Scientist: A tryptophan sits beside acidic residues in a largely helical site on our target, the PTS lactose/cellobiose transporter subunit IIA from Faecalibacterium.

The target sequence is: MTEEQLQETITEIAFEIIANVGTARGMYIEAIQEAKAGNFDQAAQLLKDGKEAFVQGHHSHVDLLEWQGQGLTWKTNIYLMHAEDQLMAADAFETIATEFIEVHKELQELKAKL

The starting binder, a nanobody, is: QLQLVESGGGLVQAGGSMRLSCAASGTGDIKRMGWHRQAPGKQRELVARIRSDLTIYDDSVKGRFTISRDNTKNTVYLQMNSLKVEDTAVYYCAAQTSGGTRGSISLYQYWGQGTQVTVSS

Predicted complex (target, then binder):
């Protein structure tokens, strides 16, 4: 594999990470909106589906770490940096969505007692 | 849809060699292929995977196993050298297609039935 072919492959993986974790992030945000609407079964399904999409992106991220550990090198570019920041964002939104779903459940329970 | 057919498993003496093959047939643009194994009472674990010329190996097999791919036949191979008793497991072939942005826990959407590899001392 040439240095140019390696760089192209690494950039493709960066786009795959962005796409997968972007899908995950979108699903986590939608899960919060469903919980706000009282649709907790749909919110739980979206959270599960988002985790599945996130795992796809995370496996690609782990591959990059493994190849770097094998001694392969490539030029950093904005796509690689963006893949990492989107991965971190999606990971954070999983926690945020989980917490907001619980908040909306408690709010609905309190309202039902009033 | 893809179908994955493993071959080449069996019984081998410790220190020996074995080559596993996995032929993919059907429709789908294959992005990754790989081998996983599951020993009795253990979770399924990665052995090796390949994308283009880039390979990933579990630490337990580095330097002993080699994954390769024949793109003209949509076939992936696992050459296993210096086999140890702890390599005894069912070996599974797996594939990811280009459209796979979903999966429950695994990167792979397609799995073979598995082939038994038994390493005797």
């Amino acid at each position: 594999m040439t240095e140019e072919q390696l760089q192209e492959t690494i950039t493709e993986i960066a786009f795959e990470i962005i796409a997968n974790v972007g899908t995950a992030r979108g699903m986590y945000i939608e899960a919060i909106q469903e919980a706000k609407a009282g649709n907790f079964d749909q919110a739980a399904q979206l959270l599960k589906d988002g985790k599945e999409a996130f795992v796809q992106g995370h496996h690609s991220h782990v591959d990059l770490l493994e190849w770097q550990g094998q001694g392969l090198t490539w030029k950093t570019n904005i796509y690689l940096m963006h893949a990492e920041d989107q991965l971190m964002a999606a990971d954070a939104f999983e926690t945020i969505a989980t917490e907001f779903i619980e908040v909306h459940k408690e709010l609905q329970e309190l309202k039902a007692k009033l | 849809q893809l179908q994955l057919v493993e071959s080449g498993g069996g019984l081998v003496q410790a220190g020996g060699s074995m080559r596993l093959s996995c032929a993919a047939s059907g429709t789908g643009d294959i992005k990754r292929m790989g081998w996983h194994r599951q020993a009795p009472g253990k979770q399924r674990e990665l052995v090796a995977r390949i994308r283009s010329d880039l390979t990933i190996y579990d630490d337990s097999v580095k330097g002993r196993f080699t994954i390769s791919r024949d793109n003209t036949k949509n076939t992936v191979y696992l050459q296993m050298n210096s086999l140890k008793v702890e390599d005894t497991a069912v070996y599974y072939c797996a594939a990811q297609t280009s459209g796979g942005t979903r999966g429950s826990i695994s990167l792979y959407q397609y799995w073979g039935q598995g082939t038994q590899v038994t390493v005797s001392s």

Numbering each chain sequentially, how do they meet?

Colleague: All structures and outcomes here come from computation, with nothing measured experimentally. The binder's CDR2 residues Leu54 and Ile56 rest against that tryptophan, Trp67. Its Arg32, Arg49 and Arg51 form salt bridges with an acidic patch comprising target Glu12, Glu16 and Asp63. This design is our first reference.

Scientist: What happens with I56E in CDR2 and R102N in CDR3?

Colleague: The variant ranks far worse. Ile56 lay against target Asp63, Glu66 and Trp67, while Arg102 only grazed target Met27. No reliable pose emerges. Repulsion between the new glutamate and those acids is plausible, though neither mutation is isolated.

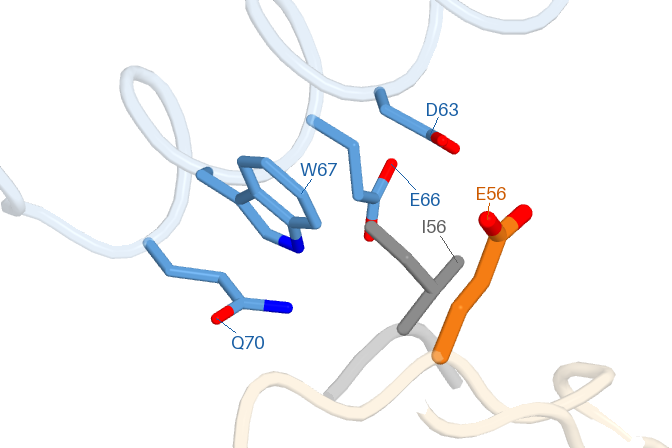
I56E is shown with the old side chain gray, the new one orange, and target Asp63, Glu66, Trp67 and Gln70 blue. Only one of the repeated predictions is pictured each time, with dashes for its possible hydrogen bonds; the text follows the consensus of the predictions, so the two can differ.

Scientist: And R49Y, in CDR2?

Colleague: It is predicted to impair binding severely. Arg49 paired with target Asp63, and tyrosine cannot supply that positive charge. This probably explains the loss, although the variant's placement is uncertain.

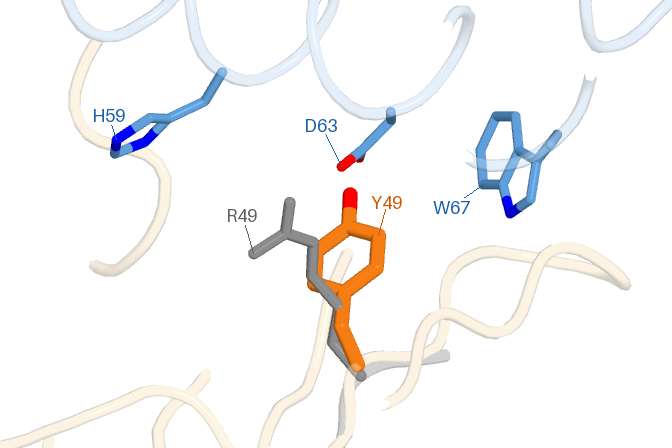
R49Y is overlaid on the reference pose near target His59, Asp63 and Trp67.

Scientist: What about R49L with T101Y in CDR3?

Colleague: That ranks worse, again without a dependable pose. Thr101 had no consistent target partner, so suspicion falls on leucine's inability to keep the salt bridge to target Asp63.

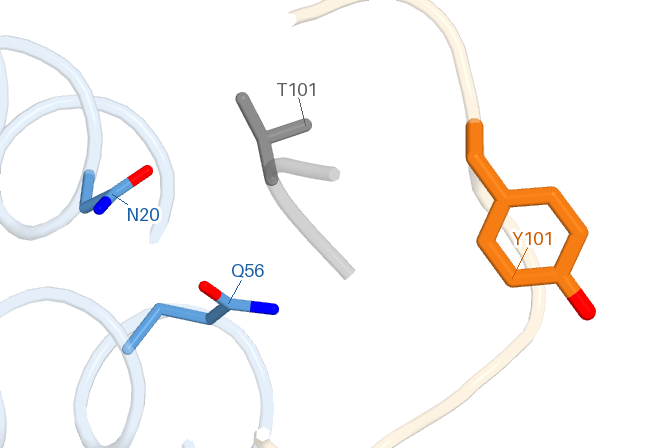
T101Y is overlaid on the reference pose near target Asn20 and Gln56.

Scientist: How do R102S and I105L fare in CDR3?

Colleague: Together they are predicted to improve binding, and both enter the reference. Ile105 made no lasting contact, whereas Leu105 nestles against target Lys51 and Val55. Position 102 merely trades a brush with target Met27 for one with Gln56. Leucine's different branching may fit better, but either mutation could contribute.

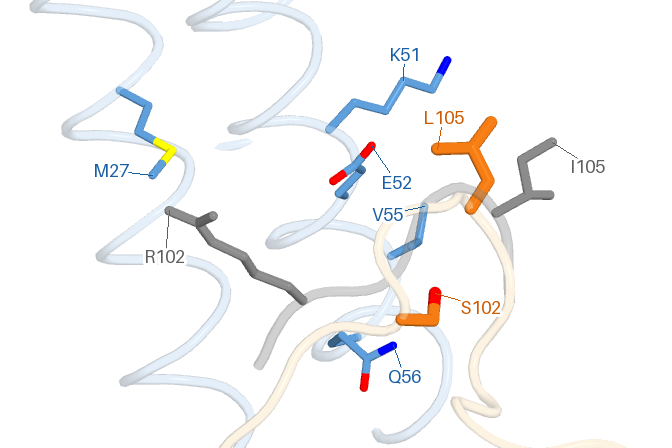
I105L and R102S appear with target Met27, Lys51, Glu52, Val55 and Gln56.

Scientist: What of R51Y and S52N in CDR2?

Colleague: This variant ranks better and becomes the reference. Position 51 gives up salt bridges to target Glu12 and Glu16, but tyrosine keeps the packing on Ile13, adds Thr9 and Trp67, and hydrogen-bonds to Glu12. Ser52 skimmed target Met1 and Thr9; Asn52 hydrogen-bonds to Thr9. Binder Arg32 also regains its bridge to Glu16. An aromatic ring with a polar tip seems suited to this mixed surface.

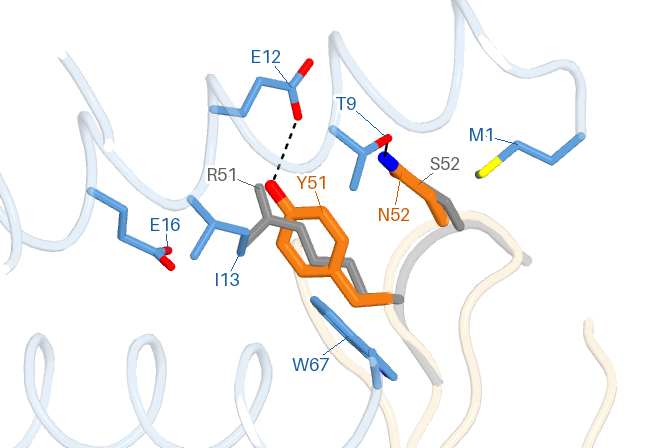
R51Y and S52N appear with target Met1, Thr9, Glu12, Ile13, Glu16 and Trp67.

Scientist: And L54M with L107S in CDR3?

Colleague: The pair ranks far worse. Met54 retains leucine's contacts with target Met1, Leu6, Thr9 and Trp67, adding Ile10 and Leu72. Ser107, however, loses packing on target His59 and a backbone hydrogen bond to Gln56, whose bonds to binder Gln96 and Ser106 also vanish. Extra contacts at one position need not mean a better design.

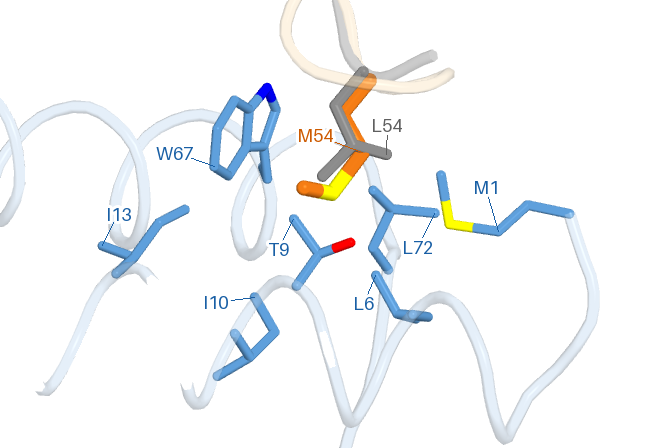
L54M appears with target Met1, Leu6, Thr9, Ile10, Ile13, Trp67 and Leu72.

Scientist: What do Q96L and S104R do in CDR3?

Colleague: They are predicted to impair binding greatly. Leucine cannot make Gln96's hydrogen bond to target Gln56, and position 104 swaps a faint contact with target Glu52 for one with Thr23. The pose shifts, costing binder Arg32, Thr55 and Ser106 polar contacts too.

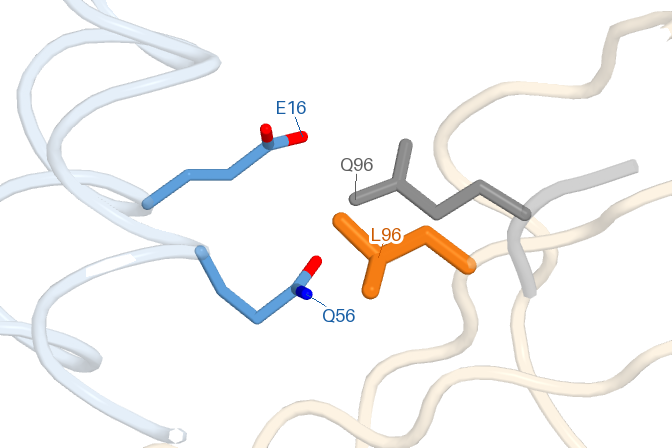
Q96L appears with target Glu16 and Gln56.

Scientist: How about R49S with G103S in CDR3?

Colleague: This ranks far worse and cannot be placed reliably. Gly103 scarcely reached target Lys48 and Glu52. Its replacement might constrain the loop, but losing the bridge to target Asp63 is common to all these Arg49 variants.

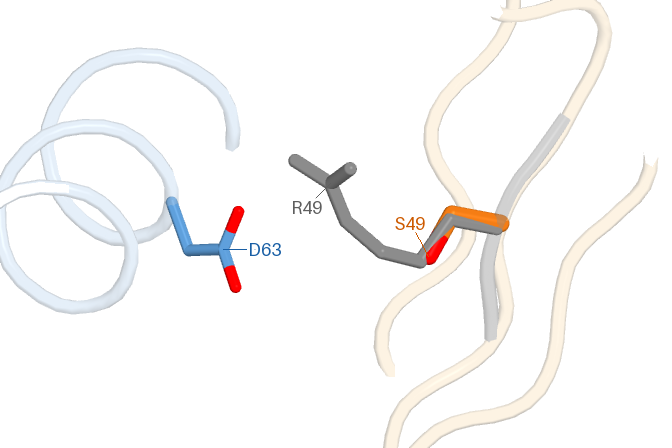
R49S is overlaid on the reference pose near target Asp63.

Scientist: And I56F alone?

Colleague: It is predicted to bind worse. Of isoleucine's target partners, Asp63, Glu66 and Trp67, phenylalanine keeps only Glu66, and binder Thr55 loses its backbone hydrogen bond to Trp67. Binder Arg49 and Tyr51 gain polar contacts, yet the bulkier ring apparently fits less well.

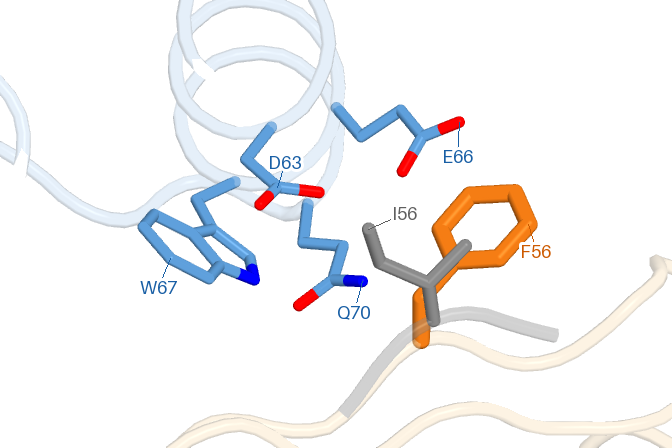
I56F appears with target Asp63, Glu66, Trp67 and Gln70.

Scientist: What does N52R do?

Colleague: The ranking is essentially unchanged, so the reference keeps asparagine. Arginine preserves the hydrogen bond to target Thr9, touches Met1 and bridges to Glu12, while binder Lys31 pairs with target Glu16. Binder Tyr51 loses its bond to Glu12, perhaps offsetting those gains.

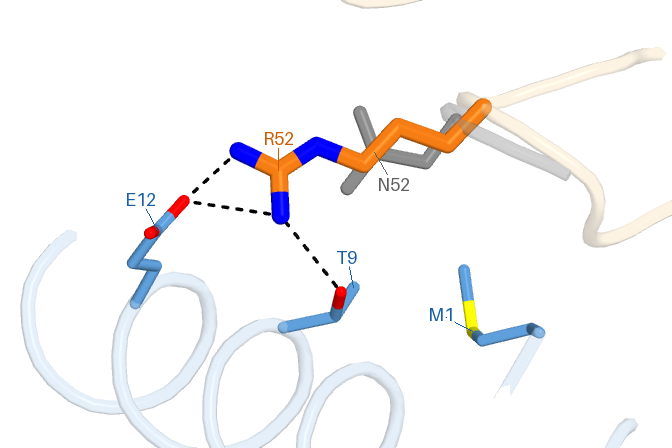
N52R appears with target Met1, Thr9 and Glu12.

Scientist: And L54Y with S106N in CDR3?

Colleague: The variant is predicted to bind far worse, in a different pose. Position 54 leaves target Met1, Leu6, Thr9 and Trp67 for Glu12 and Phe15, and position 106 loses its backbone bond to target Gln56. Tyrosine may be too large for leucine's niche, though it is not tested alone.

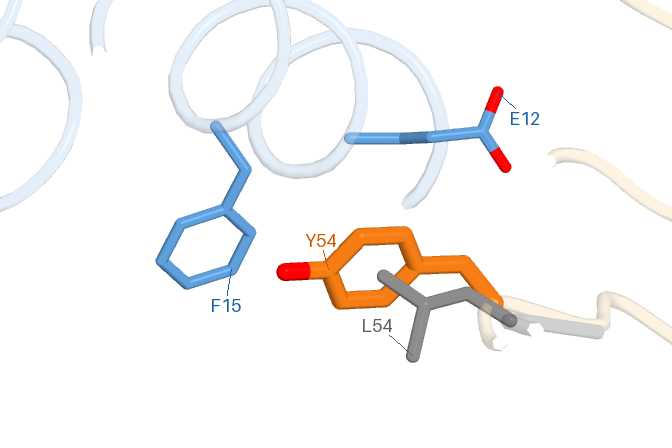
L54Y appears near target Glu12 and Phe15, with the old binder overlaid on the new pose.

Scientist: What about Y51R with D53G in CDR2?

Colleague: That ranks worse. Arg51 still contacts target Ile13 and Trp67, but exchanges Thr9 and Glu12 for salt bridges to Glu16 and Asp63 and a hydrogen bond to Ser60. Gly53 loses aspartate's contact with target Met1. Binder Lys31 replaces Arg32 at Glu16, and binder Asn52 and Ser106 lose hydrogen bonds, so the new charge pairs may come at their neighbours' expense.

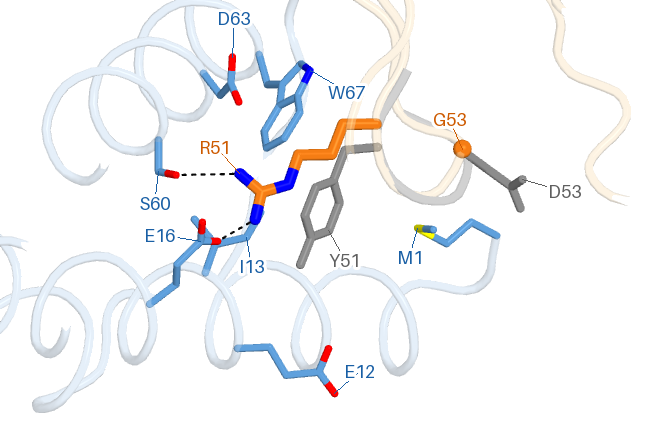
Y51R and D53G appear with target Met1, Glu12, Ile13, Glu16, Ser60, Asp63 and Trp67.

Scientist: How do L54K and L105E compare?

Colleague: They rank far worse, leaving no trustworthy pose. Leu54 occupied the patch around target Leu6 and Trp67, and Leu105 lay on target Lys51 and Val55. Burying charges in place of these leucines is probably costly.

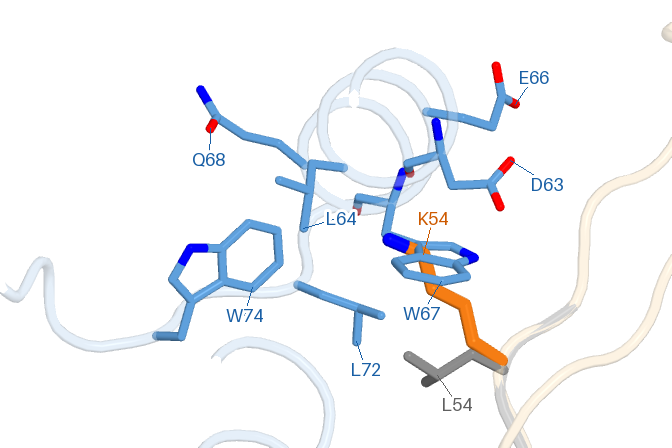
L54K is overlaid on the reference pose near target Asp63, Leu64, Glu66, Trp67, Gln68, Leu72 and Trp74.

Scientist: And L107S by itself?

Colleague: It is predicted to impair binding. Serine hydrogen-bonds to target Gln56 but no longer covers His59. Binder Arg32 loses target Ser60 and Asp63, and binder Gln96 loses Gln56, suggesting that bulk here supports nearby contacts. The larger drop alongside L54M implies that methionine added its own cost.

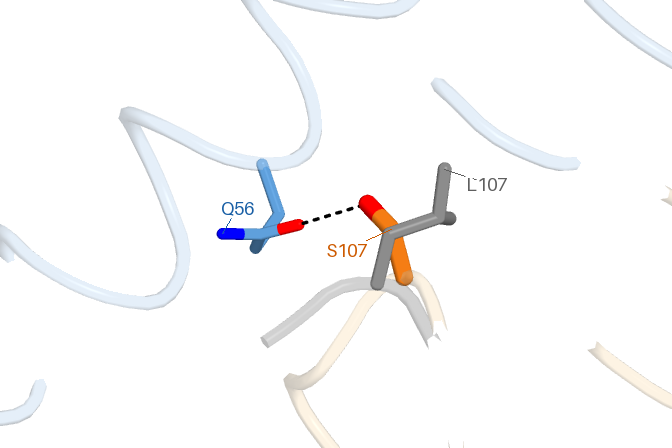
L107S appears near target Gln56, with the old binder overlaid on the new pose.

Scientist: And D53G by itself?

Colleague: It ranks about level, and the reference stays. The contact with target Met1 goes, as does binder Asn52's bond to target Thr9, so both seem dispensable. That points to Y51R as the main liability in the earlier pair.

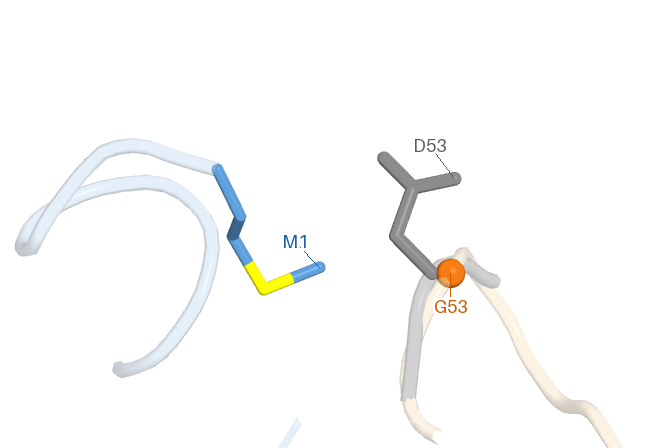
D53G appears with target Met1.

Scientist: What happens with L107Y?

Colleague: It is predicted to bind better and joins the reference. Tyrosine keeps the backbone bond to target Gln56 and the packing on His59, while reaching Asp63 through both packing and a hydrogen bond. That reach plausibly explains the gain. Elsewhere, binder Lys31 gains target Glu12, Leu105 gains Ala19, and Gln96 switches from Gln56 to Glu16, although binder Arg32 and Thr55 lose hydrogen bonds.

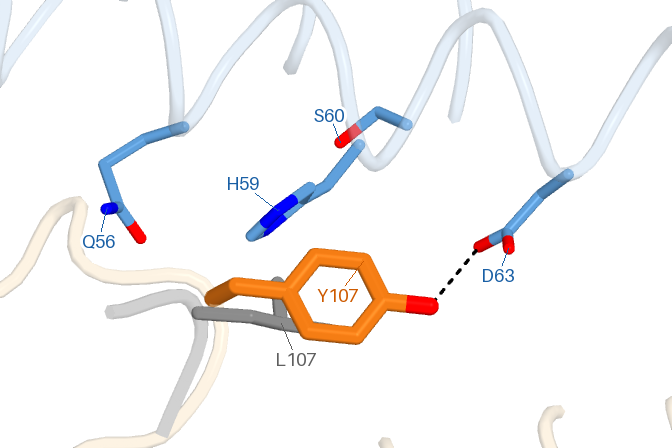
L107Y appears near target Gln56, His59, Ser60 and Asp63, with the old binder overlaid on the new pose.

Scientist: Which design ranks best overall?

Colleague: The one carrying R51Y, S52N, R102S, I105L and L107Y. It ranks far better than the start, with moderate confidence in its predicted interface.

Its sequence is: QLQLVESGGGLVQAGGSMRLSCAASGTGDIKRMGWHRQAPGKQRELVARIYNDLTIYDDSVKGRFTISRDNTKNTVYLQMNSLKVEDTAVYYCAAQTSGGTSGSLSYYQYWGQGTQVTVSS

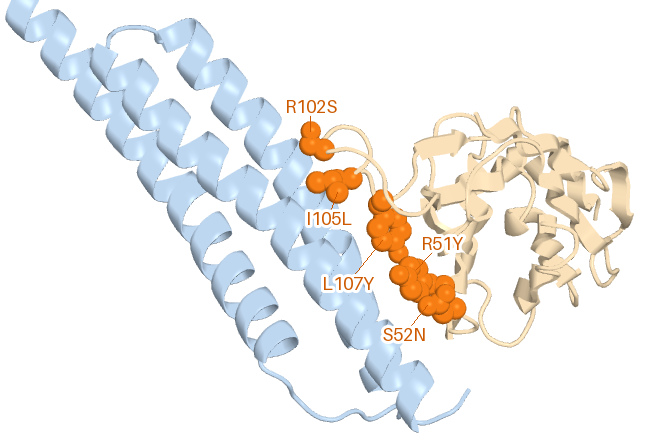
The whole final complex shows the target pale blue, the binder pale orange, and side chains differing from the start as orange spheres.

Scientist: What does this target want from a binder?

Colleague: The predictions favor positive charge at binder Lys31, Arg32 and Arg49, facing target Glu12, Glu16 and Asp63. They favor aliphatic Leu54 and Ile56 around target Trp67, and tyrosines at binder positions 51 and 107 that combine packing with hydrogen bonds to acids. Leu105, finally against target Ala19 and Asn20, has support only from paired mutations. Position 52 accepts asparagine or arginine, and 53 tolerates glycine.

They argue against replacing Arg49, shrinking 107 to serine or putting phenylalanine at 56. More tentatively, they discourage charge at 54, 56 or 105, methionine or tyrosine at 54, and leucine at 96.